# Nanobody design against a Paracoccaceae tail terminator

Target, the tail terminator from Paracoccaceae (possibly one domain of it): MTHYRTAYRNAVKDAIAGDAAFGDFTFLPAWSQKIDPSQLPVFGVATPSEGSSRQGGDTVHRVTTVRVAMKVVEAGDIEAELDDLSFDIEALVLPVLEPLSHIVELNSTATSTEAGGERKTGTLVMDFSVTRFTDAGNAT

Starting nanobody, numbered sequentially along the chain: QVQLQESGGGLVQPGGSLRLSCAASGDVSRILLIGWYRQSPGKQRELVATISSRGGTYHVYSVKGRFTISRENAKNAWYLQMNSLKPEDTGVYYCHALDTDLVDSWGQGTQVTVSS

Folding the sequences together gives this model.
């Protein structure tokens, strides 16, 4: 039996890994603190936090953060590349989370760039809010 | 590594206001995302609001319209303006930072108590 947070992560991972645009990306199941530039591009999927509240009767309103993180190397316009990646990720992720939940929203898109010799390194983090209503004490 | 220091918590009556501050030091140039979280007694720590390195903000539904996350443009400081406070807002509020290596940093927390 698969916990719903695991189902979120697997659906997002599979959607990204299965898309041709991300064929050269390596999935990192545990994001290390320092990524060797030779490993880029990489992506990871996590569920770093969740809030829970009762919403009438025995129903629990669970809002889970689903995080997609990417790190890439680009010689050209790194900002444009990160914009394009964010668009593609939003288009891939929302449809696969929708059937697993009641409400899905993109909360934030955060980017940063760093010089890396001839090429720049870009980091992209996208946090989605995924809301599920469950019975009290039942995580299915 | 980033170090975070919260301030501004306290005791307030329902309907009142508080402004929480978070000061960051250390490797602050690598911060991607700042968040405010809160933890009520007997519950898990939960997200309240975030602000990205590009200024985009998010507020959870229960605080939207009452709380505003913001940053000091010229400083390494972030704020949570909390208006129209309710007893259910009571808890310990934590500042959180996520850096470009996805390393989390947490402050020590500041107590907010809303009671008559």
């Amino acid at each position: 039996m698969t916990h719903y947070r695991t189902a979120y992560r697997n659906a997002v991972k599979d959607a990204i890994a299965g898309d041709a645009a991300f064929g050269d990306f390596t999935f990192l199941p545990a994001w290390s603190q320092k990524i060797d530039p030779s490993q880029l591009p990489v992506f990871g999927v996590a569920t770093p936090s969740e809030g829970s509240s009762r919403q009438g009767g025995d129903t629990v309103h669970r809002v889970t953060t689903v995080r997609v993180a990417m790190k890439v190397v680009e010689a050209g316009d790194i900002e444009a590349e990160l914009d394009d990646l964010s668009f593609d990720i939003e288009a891939l992720v929302l449809p696969v989370l929708e059937p697993l939940s009641h409400i899905v929203e993109l909360n934030s898109t955060a980017t940063s760039t760093e010089a890396g010799g001839e090429r720049k390194t870009g980091t992209l983090v996208m946090d989605f809010s995924v809301t599920r209503f469950t019975d009290a004490g039942n995580a299915t | 590594q980033v170090q975070l220091q919260e301030s501004g918590g306290g005791l307030v009556q329902p309907g009142g206001s508080l402004r929480l501050s978070c000061a960051a030091s250390g490797d602050v140039s690598r911060i991607l995302l700042i968040g405010w979280y809160r933890q009520s007694p007997g519950k898990q720590r939960e997200l309240v609001a975030t602000i990205s390195s590009r200024g985009g903000t998010y507020h959870v539904y229960s605080v939207k319209g009452r709380f505003t996350i913001s940053r000091e443009n010229a400083k390494n400081a972030w704020y949570l303006q909390m208006n129209s406070l309710k007893p259910e807002d009571t808890g310990v509020y934590y500042c959180h930072a996520l850096d470009t290596d996805l390393v989390d940093s947490w402050g020590q927390g500041t107590q907010v108590t809303v009671s008559s």

All structures and binding outcomes here are computer predictions, not measurements.

## CDR1, CDR2 and the strand around target Ala110

The first candidate combined Ser52Val and Asp104Glu and was predicted to bind better, so it became the parent. In CDR2, Val52 lay against target Ala110 as serine had, offering a nonpolar surface that may suit alanine's methyl group. In CDR3, Glu104 just reached target Arg67, where the shorter aspartate had no steady contact. Binder Arg54 replaced Ser53 in hydrogen bonding to the backbone of target Thr111, and binder Asp101 gained a salt bridge to target Lys71. Neither replacement could be credited alone.

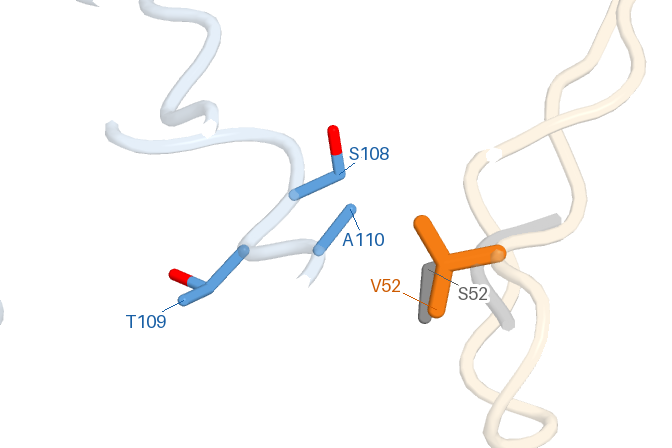
Ser52Val beside target Ser108, Thr109 and Ala110, with the old side chain gray, the new one orange and target residues blue. Dashes in these pictures mark polar contacts in a single prediction; the discussion ignores those that don't recur across predictions.

Leu32Phe with Ser53Arg was predicted to weaken binding greatly, and the parent stayed. Leu32 in CDR1 had rested on target Ala110, Thr111 and Val125, while Ser53 in CDR2 had grazed Thr111. No reliable pose emerged. Both new side chains were larger, so crowding was a plausible cause.

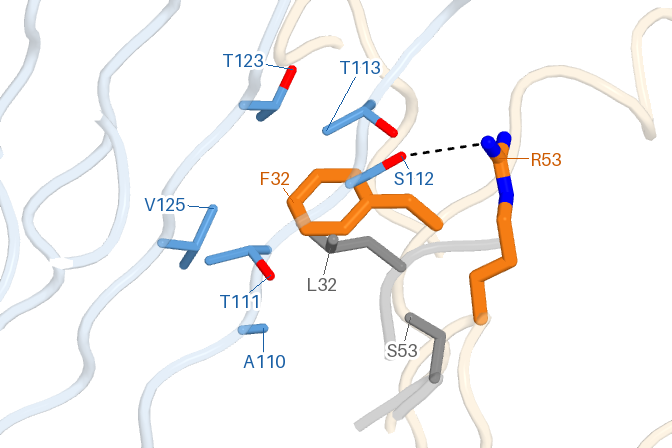
Leu32Phe and Ser53Arg near target Ala110, Thr111, Ser112 and Val125.

Predicted affinity also fell sharply with Leu33Phe and Leu98Phe. In the parent, Leu33 in CDR1 had brushed target Ala110, and Leu98 in CDR3 had leaned on target Val125. The candidate could not be placed with confidence, perhaps because one or both rigid rings did not fit where a leucine had.

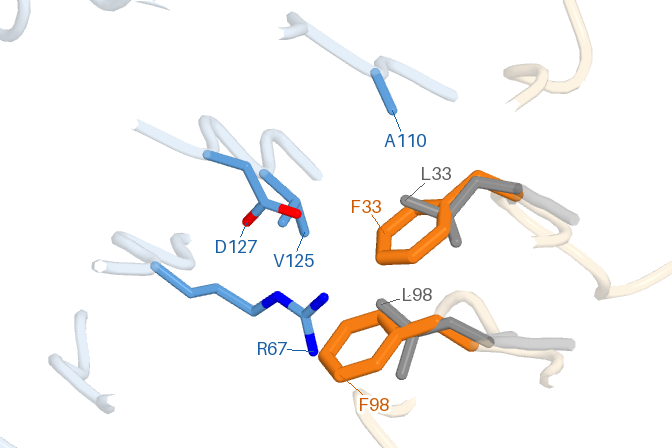
Leu98Phe and Leu33Phe with target Arg67, Ala110, Val125 and Asp127.

Arg54His and Tyr58Leu, both in CDR2, were together predicted to be very damaging. Arg54 had formed a salt bridge with target Glu79, besides packing against Thr111 and hydrogen bonding to it. Tyr58 had lain against target Asn107. Histidine is shorter than arginine and mostly neutral, and leucine lacks tyrosine's flat ring, so either could explain the absence of a dependable pose.

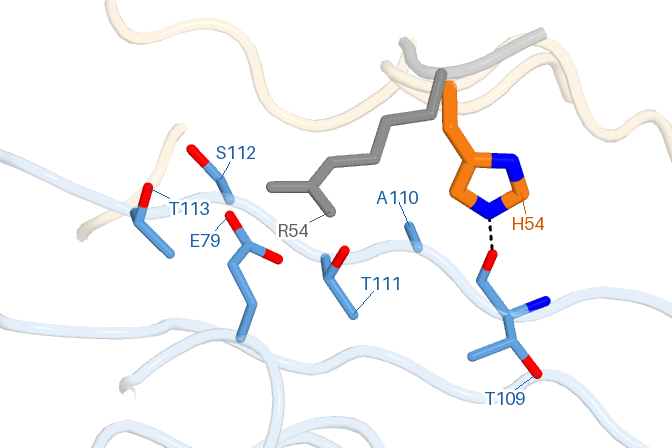
Arg54His near target Glu79 and the stretch from Thr109 to Thr113.

## CDR3 and the loop around target Trp31

With Asp101Tyr and Leu102Gly, predicted binding was far weaker. Asp101 had made a backbone hydrogen bond with target Trp31, packed against Lys34 and paired with Lys71. Leu102 had covered target Trp31 and Ala69. The candidate, which had no convincing pose, gave up both a negative charge near two lysines and a hydrophobic side chain.

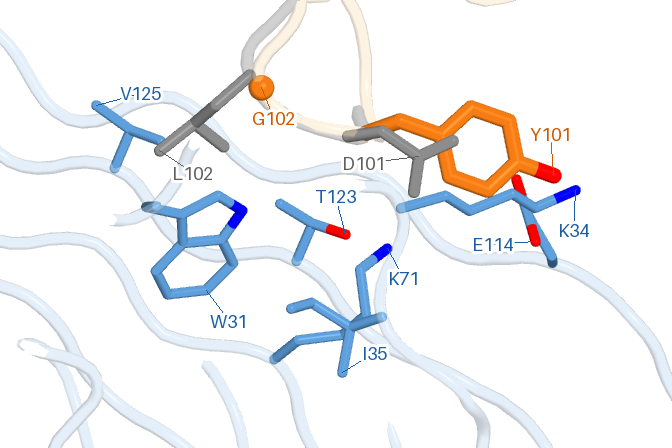
Asp101Tyr and Leu102Gly, laid onto the parent's pose, with target Trp31, Lys34, Lys71 and Val125.

Leu102Ile alone was predicted to strengthen binding and was carried forward. Isoleucine kept the packing on target Trp31 and Ala69 and added a backbone hydrogen bond with Ser32. Binder Asp101 exchanged its bonds to target Trp31 and Lys71 for a backbone-to-backbone hydrogen bond with Gln33, and binder Glu104 formed a salt bridge with target Arg67. Isoleucine branches next to the backbone, which may have favored a CDR3 shape that matched the target loop.

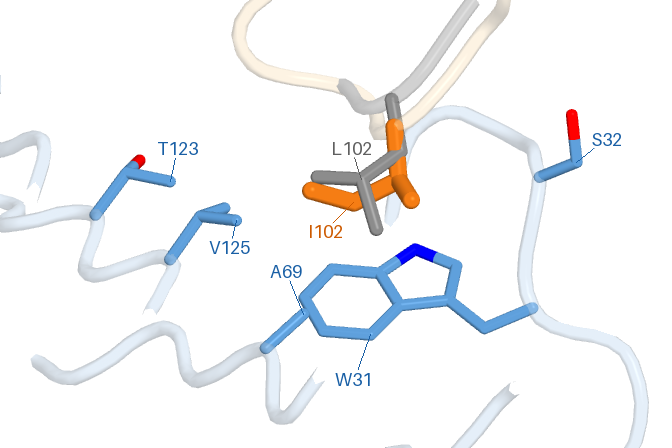
Leu102Ile among target Trp31, Ser32, Ala69, Thr123 and Val125.

Arg54Asn plus Val103Tyr was predicted to bind much worse than this new parent. Asn54 only grazed target Thr109, losing all of arginine's interactions with Glu79 and Thr111. Tyr103 skimmed target Gln33, where valine had lightly touched both Ser32 and Gln33. CDR3 also lost its hydrogen bonds to those two residues, and new ones to target Glu114 and Trp31 evidently did not compensate. The short, neutral asparagine was a likely contributor, though it was not tested alone.

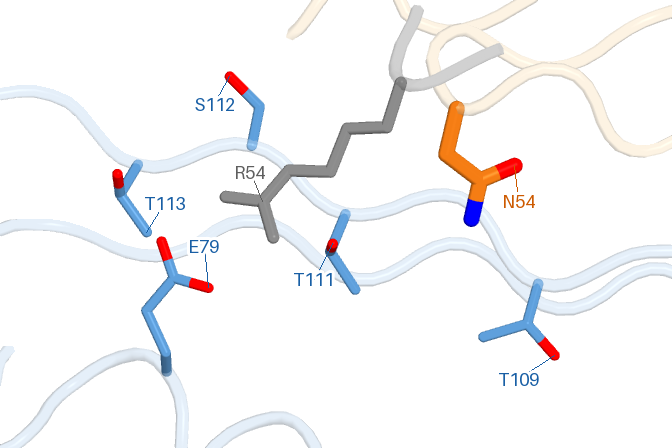
Arg54Asn with target Glu79, Thr109 and Thr111.

## CDR1 and the target's strand surface

Predicted affinity increased with Ser29Phe and Leu33Met, and this candidate became the parent. Position 29 had no steady target contact before or after, so the contacts did not explain any part it played. Leu33 had just touched target Asp127, whereas Met33 lightly met Arg67, Ser108, Ala110, Val125 and Asp127. A flexible, unbranched methionine may have followed this surface more closely, but the gain belonged to the pair.

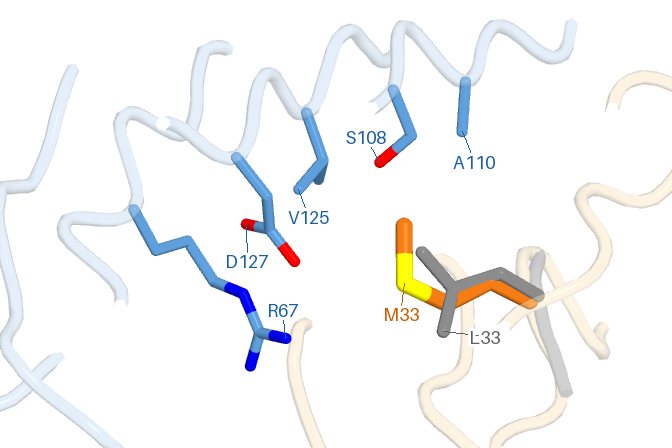
Leu33Met near target Arg67, Ser108, Ala110, Val125 and Asp127.

Ile34Val was predicted to be tolerated, with binding about the same, and the parent kept Ile34. Neither side chain made steady contact with the target, which was consistent with one methyl group mattering little here.

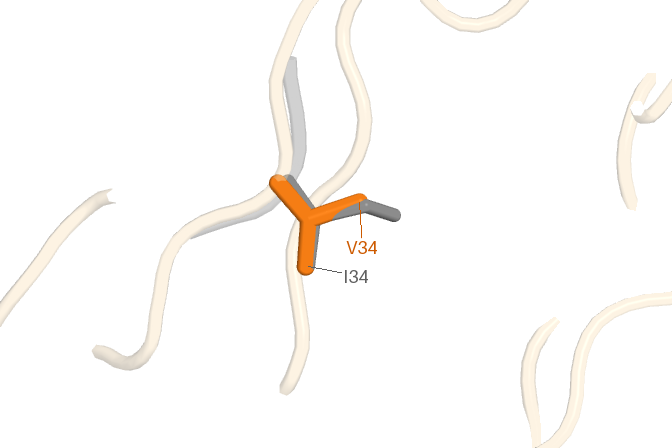
Ile34Val, with no target residue close enough to be drawn.

## CDR2 and CDR3 across the strands and loop

Val52Thr together with Leu98Ile was predicted to weaken binding substantially. Thr52 still sat on target Ala110, but with a hydroxyl in place of one methyl. Ile98 kept leucine's contact with target Arg67 and lost the one with Val125. CDR3 dropped its hydrogen bonds to target Ser32 and Gln33 while gaining bonds to Thr123 and Trp31 and a salt bridge to Lys71. Poorer nonpolar packing at either position could have been responsible.

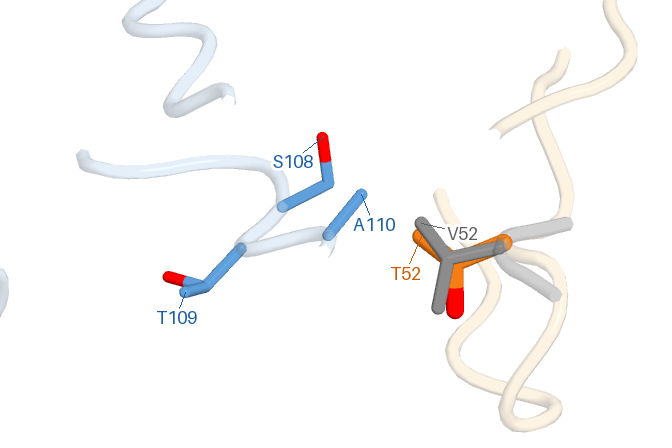
Val52Thr beside target Ser108, Thr109 and Ala110.

The reversion Ile102Leu was predicted to bind worse. Leucine still covered target Trp31 and Ala69, but the backbone hydrogen bond with Ser32 disappeared. Binder Asp101 let go of target Gln33 and paired with Lys71 again. This supported the idea that Ile102 helped hold CDR3 against the loop, and that the Lys71 salt bridge was a poor substitute.

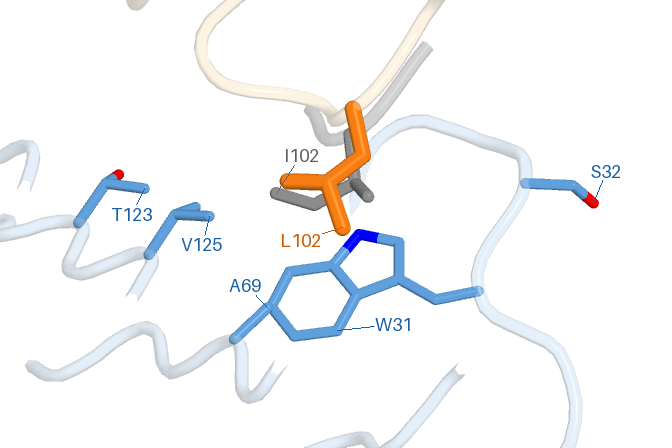
Ile102Leu among target Trp31, Ser32, Ala69, Thr123 and Val125.

On its own, Tyr58Lys caused a large decrease in predicted affinity. The parent's tyrosine had packed against target Asn107, and with lysine no trustworthy pose was found. An aromatic ring can lie flat against an asparagine amide, a fit that a flexible, charged chain probably could not reproduce.

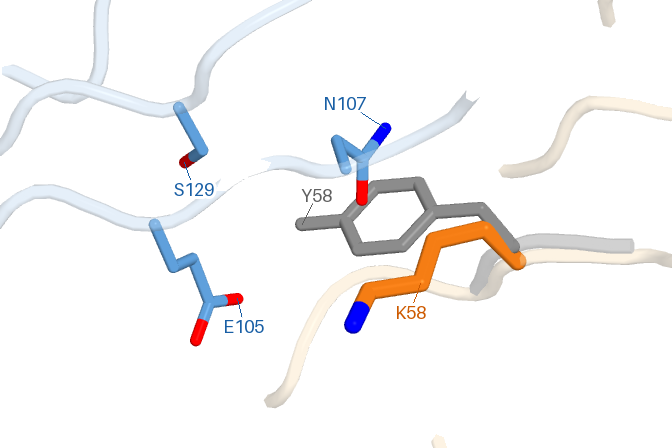
Tyr58Lys near target Glu105, Asn107 and Ser129.

Combining Val52Thr with Ile102Leu made predicted binding much weaker. As with Ile102Leu alone, CDR3 lost its bonds to target Ser32 and Gln33 and regained the Lys71 salt bridge. Binder Leu98 also came away from target Arg67, although Thr52 stayed on Ala110. The drop exceeded that of the reversion alone, suggesting that a polar group at position 52 carried a cost of its own.

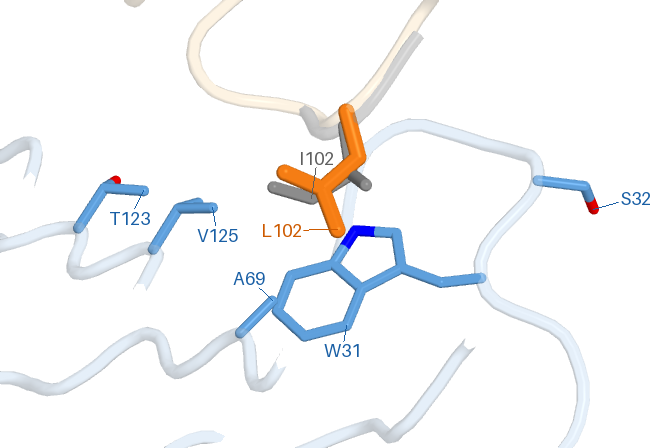
Ile102Leu, from the candidate that also carried Val52Thr, with target Trp31, Ser32 and Ala69.

Tyr58Ser with Asp101Tyr was predicted to be highly damaging. Serine removed the ring that had met target Asn107, while tyrosine put a bulky, neutral group where Asp101 had nestled against target Gln33 and Lys34. No reliable pose remained. Since changing position 58 alone had already been enough for that, little could be concluded about Tyr101.

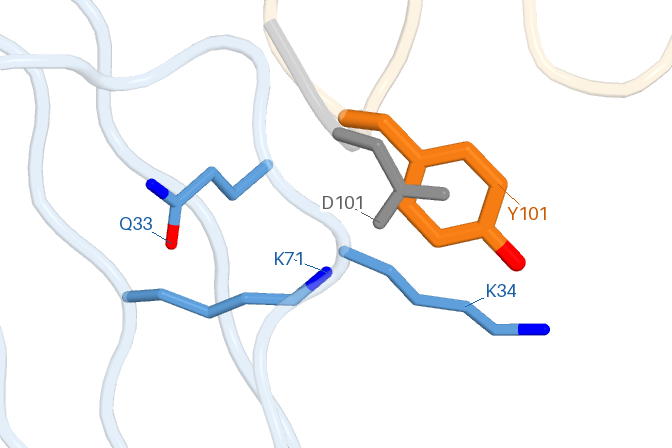
Asp101Tyr with target Gln33, Lys34 and Lys71.

The candidate carrying Tyr58Ile and Thr100Arg was predicted to bind far worse. Thr100 in CDR3 had made a backbone hydrogen bond with target Lys71, and arginine there would bring extra bulk and a like charge. Isoleucine at 58 was hydrophobic but offered target Asn107 no ring. With the pose uncertain, the two effects could not be separated.

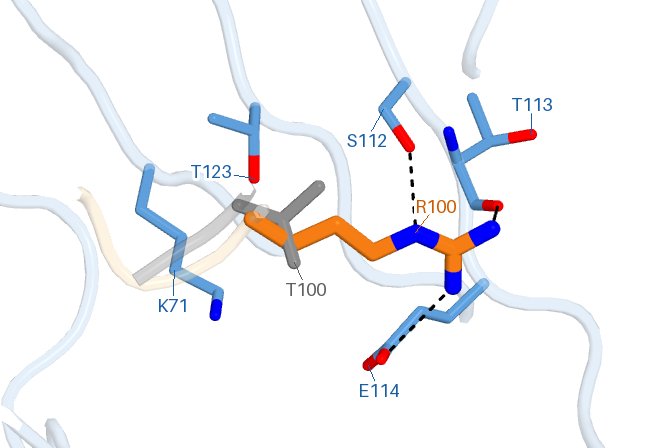
Thr100Arg near target Lys71, Glu114 and Thr123.

Val52Leu and Ile102Tyr lowered predicted affinity steeply, leaving the parent in place. Val52 had fitted against target Ala110, and Ile102 against Trp31 and Ala69, with its backbone hydrogen bond to Ser32. Both replacements added bulk and removed the branch next to the backbone. Either change might have prevented a well-defined pose.

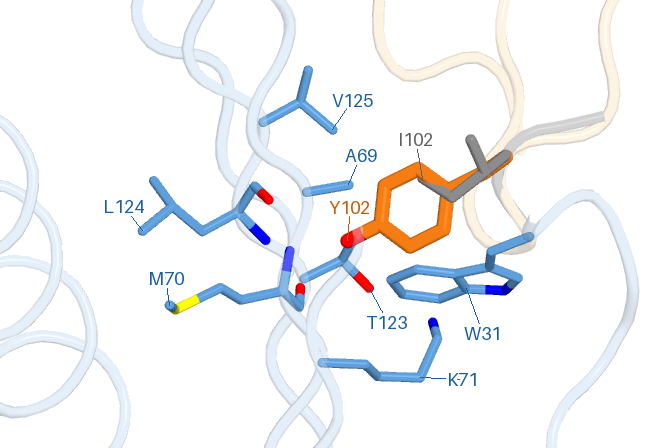
Ile102Tyr, laid onto the parent's pose, with target Trp31, Ala69, Lys71 and Val125.

## The whole interface

The best design carried Ser29Phe, Leu33Met, Ser52Val, Leu102Ile and Asp104Glu. It was predicted to bind far better than the starting nanobody, with a confidently modelled interface.

Final sequence: QVQLQESGGGLVQPGGSLRLSCAASGDVFRILMIGWYRQSPGKQRELVATIVSRGGTYHVYSVKGRFTISRENAKNAWYLQMNSLKPEDTGVYYCHALDTDIVESWGQGTQVTVSS

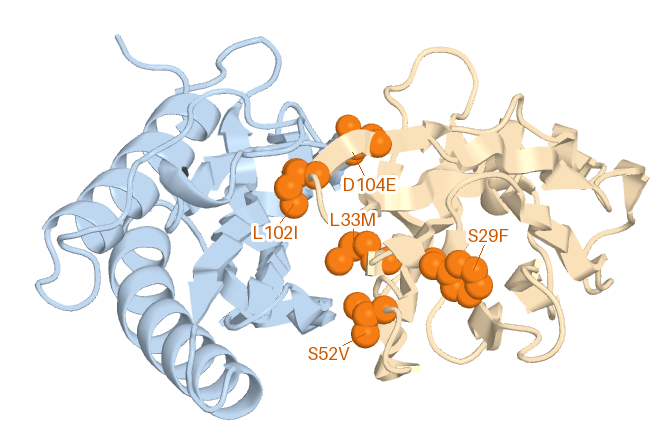
The final complex, with the target pale blue, the binder pale orange and the side chains that differ from the start as orange spheres.

The predictions favored moderately sized nonpolar side chains over the target's strands: binder Leu32 on Ala110 through Ser112 and Val125, Val52 on Ala110, and Leu98 on Arg67 and Val125. Met33 was favorable in combination with Phe29. Long charged side chains supplied the salt bridges, with binder Arg30 reaching target Glu114, Arg54 reaching Glu79 while also holding Thr111, and Glu104 reaching Arg67.

The clearest evidence from single replacements favored tyrosine at binder position 58, against target Asn107, and isoleucine at 102, against Trp31 and Ala69. Ile102 went with CDR3 backbone hydrogen bonds to target Ser32 and, through Asp101, to Gln33, while binder Thr100 kept its own with target Lys71.

The predictions argued against losing the ring at 58, putting leucine at 102 or threonine at 52, and trading the loop hydrogen bonds for the Lys71 salt bridge. Shortening Arg54 or adding aromatic bulk at 32, 33, 98, 101 or 102 also looked unfavorable, although those changes were only seen in pairs.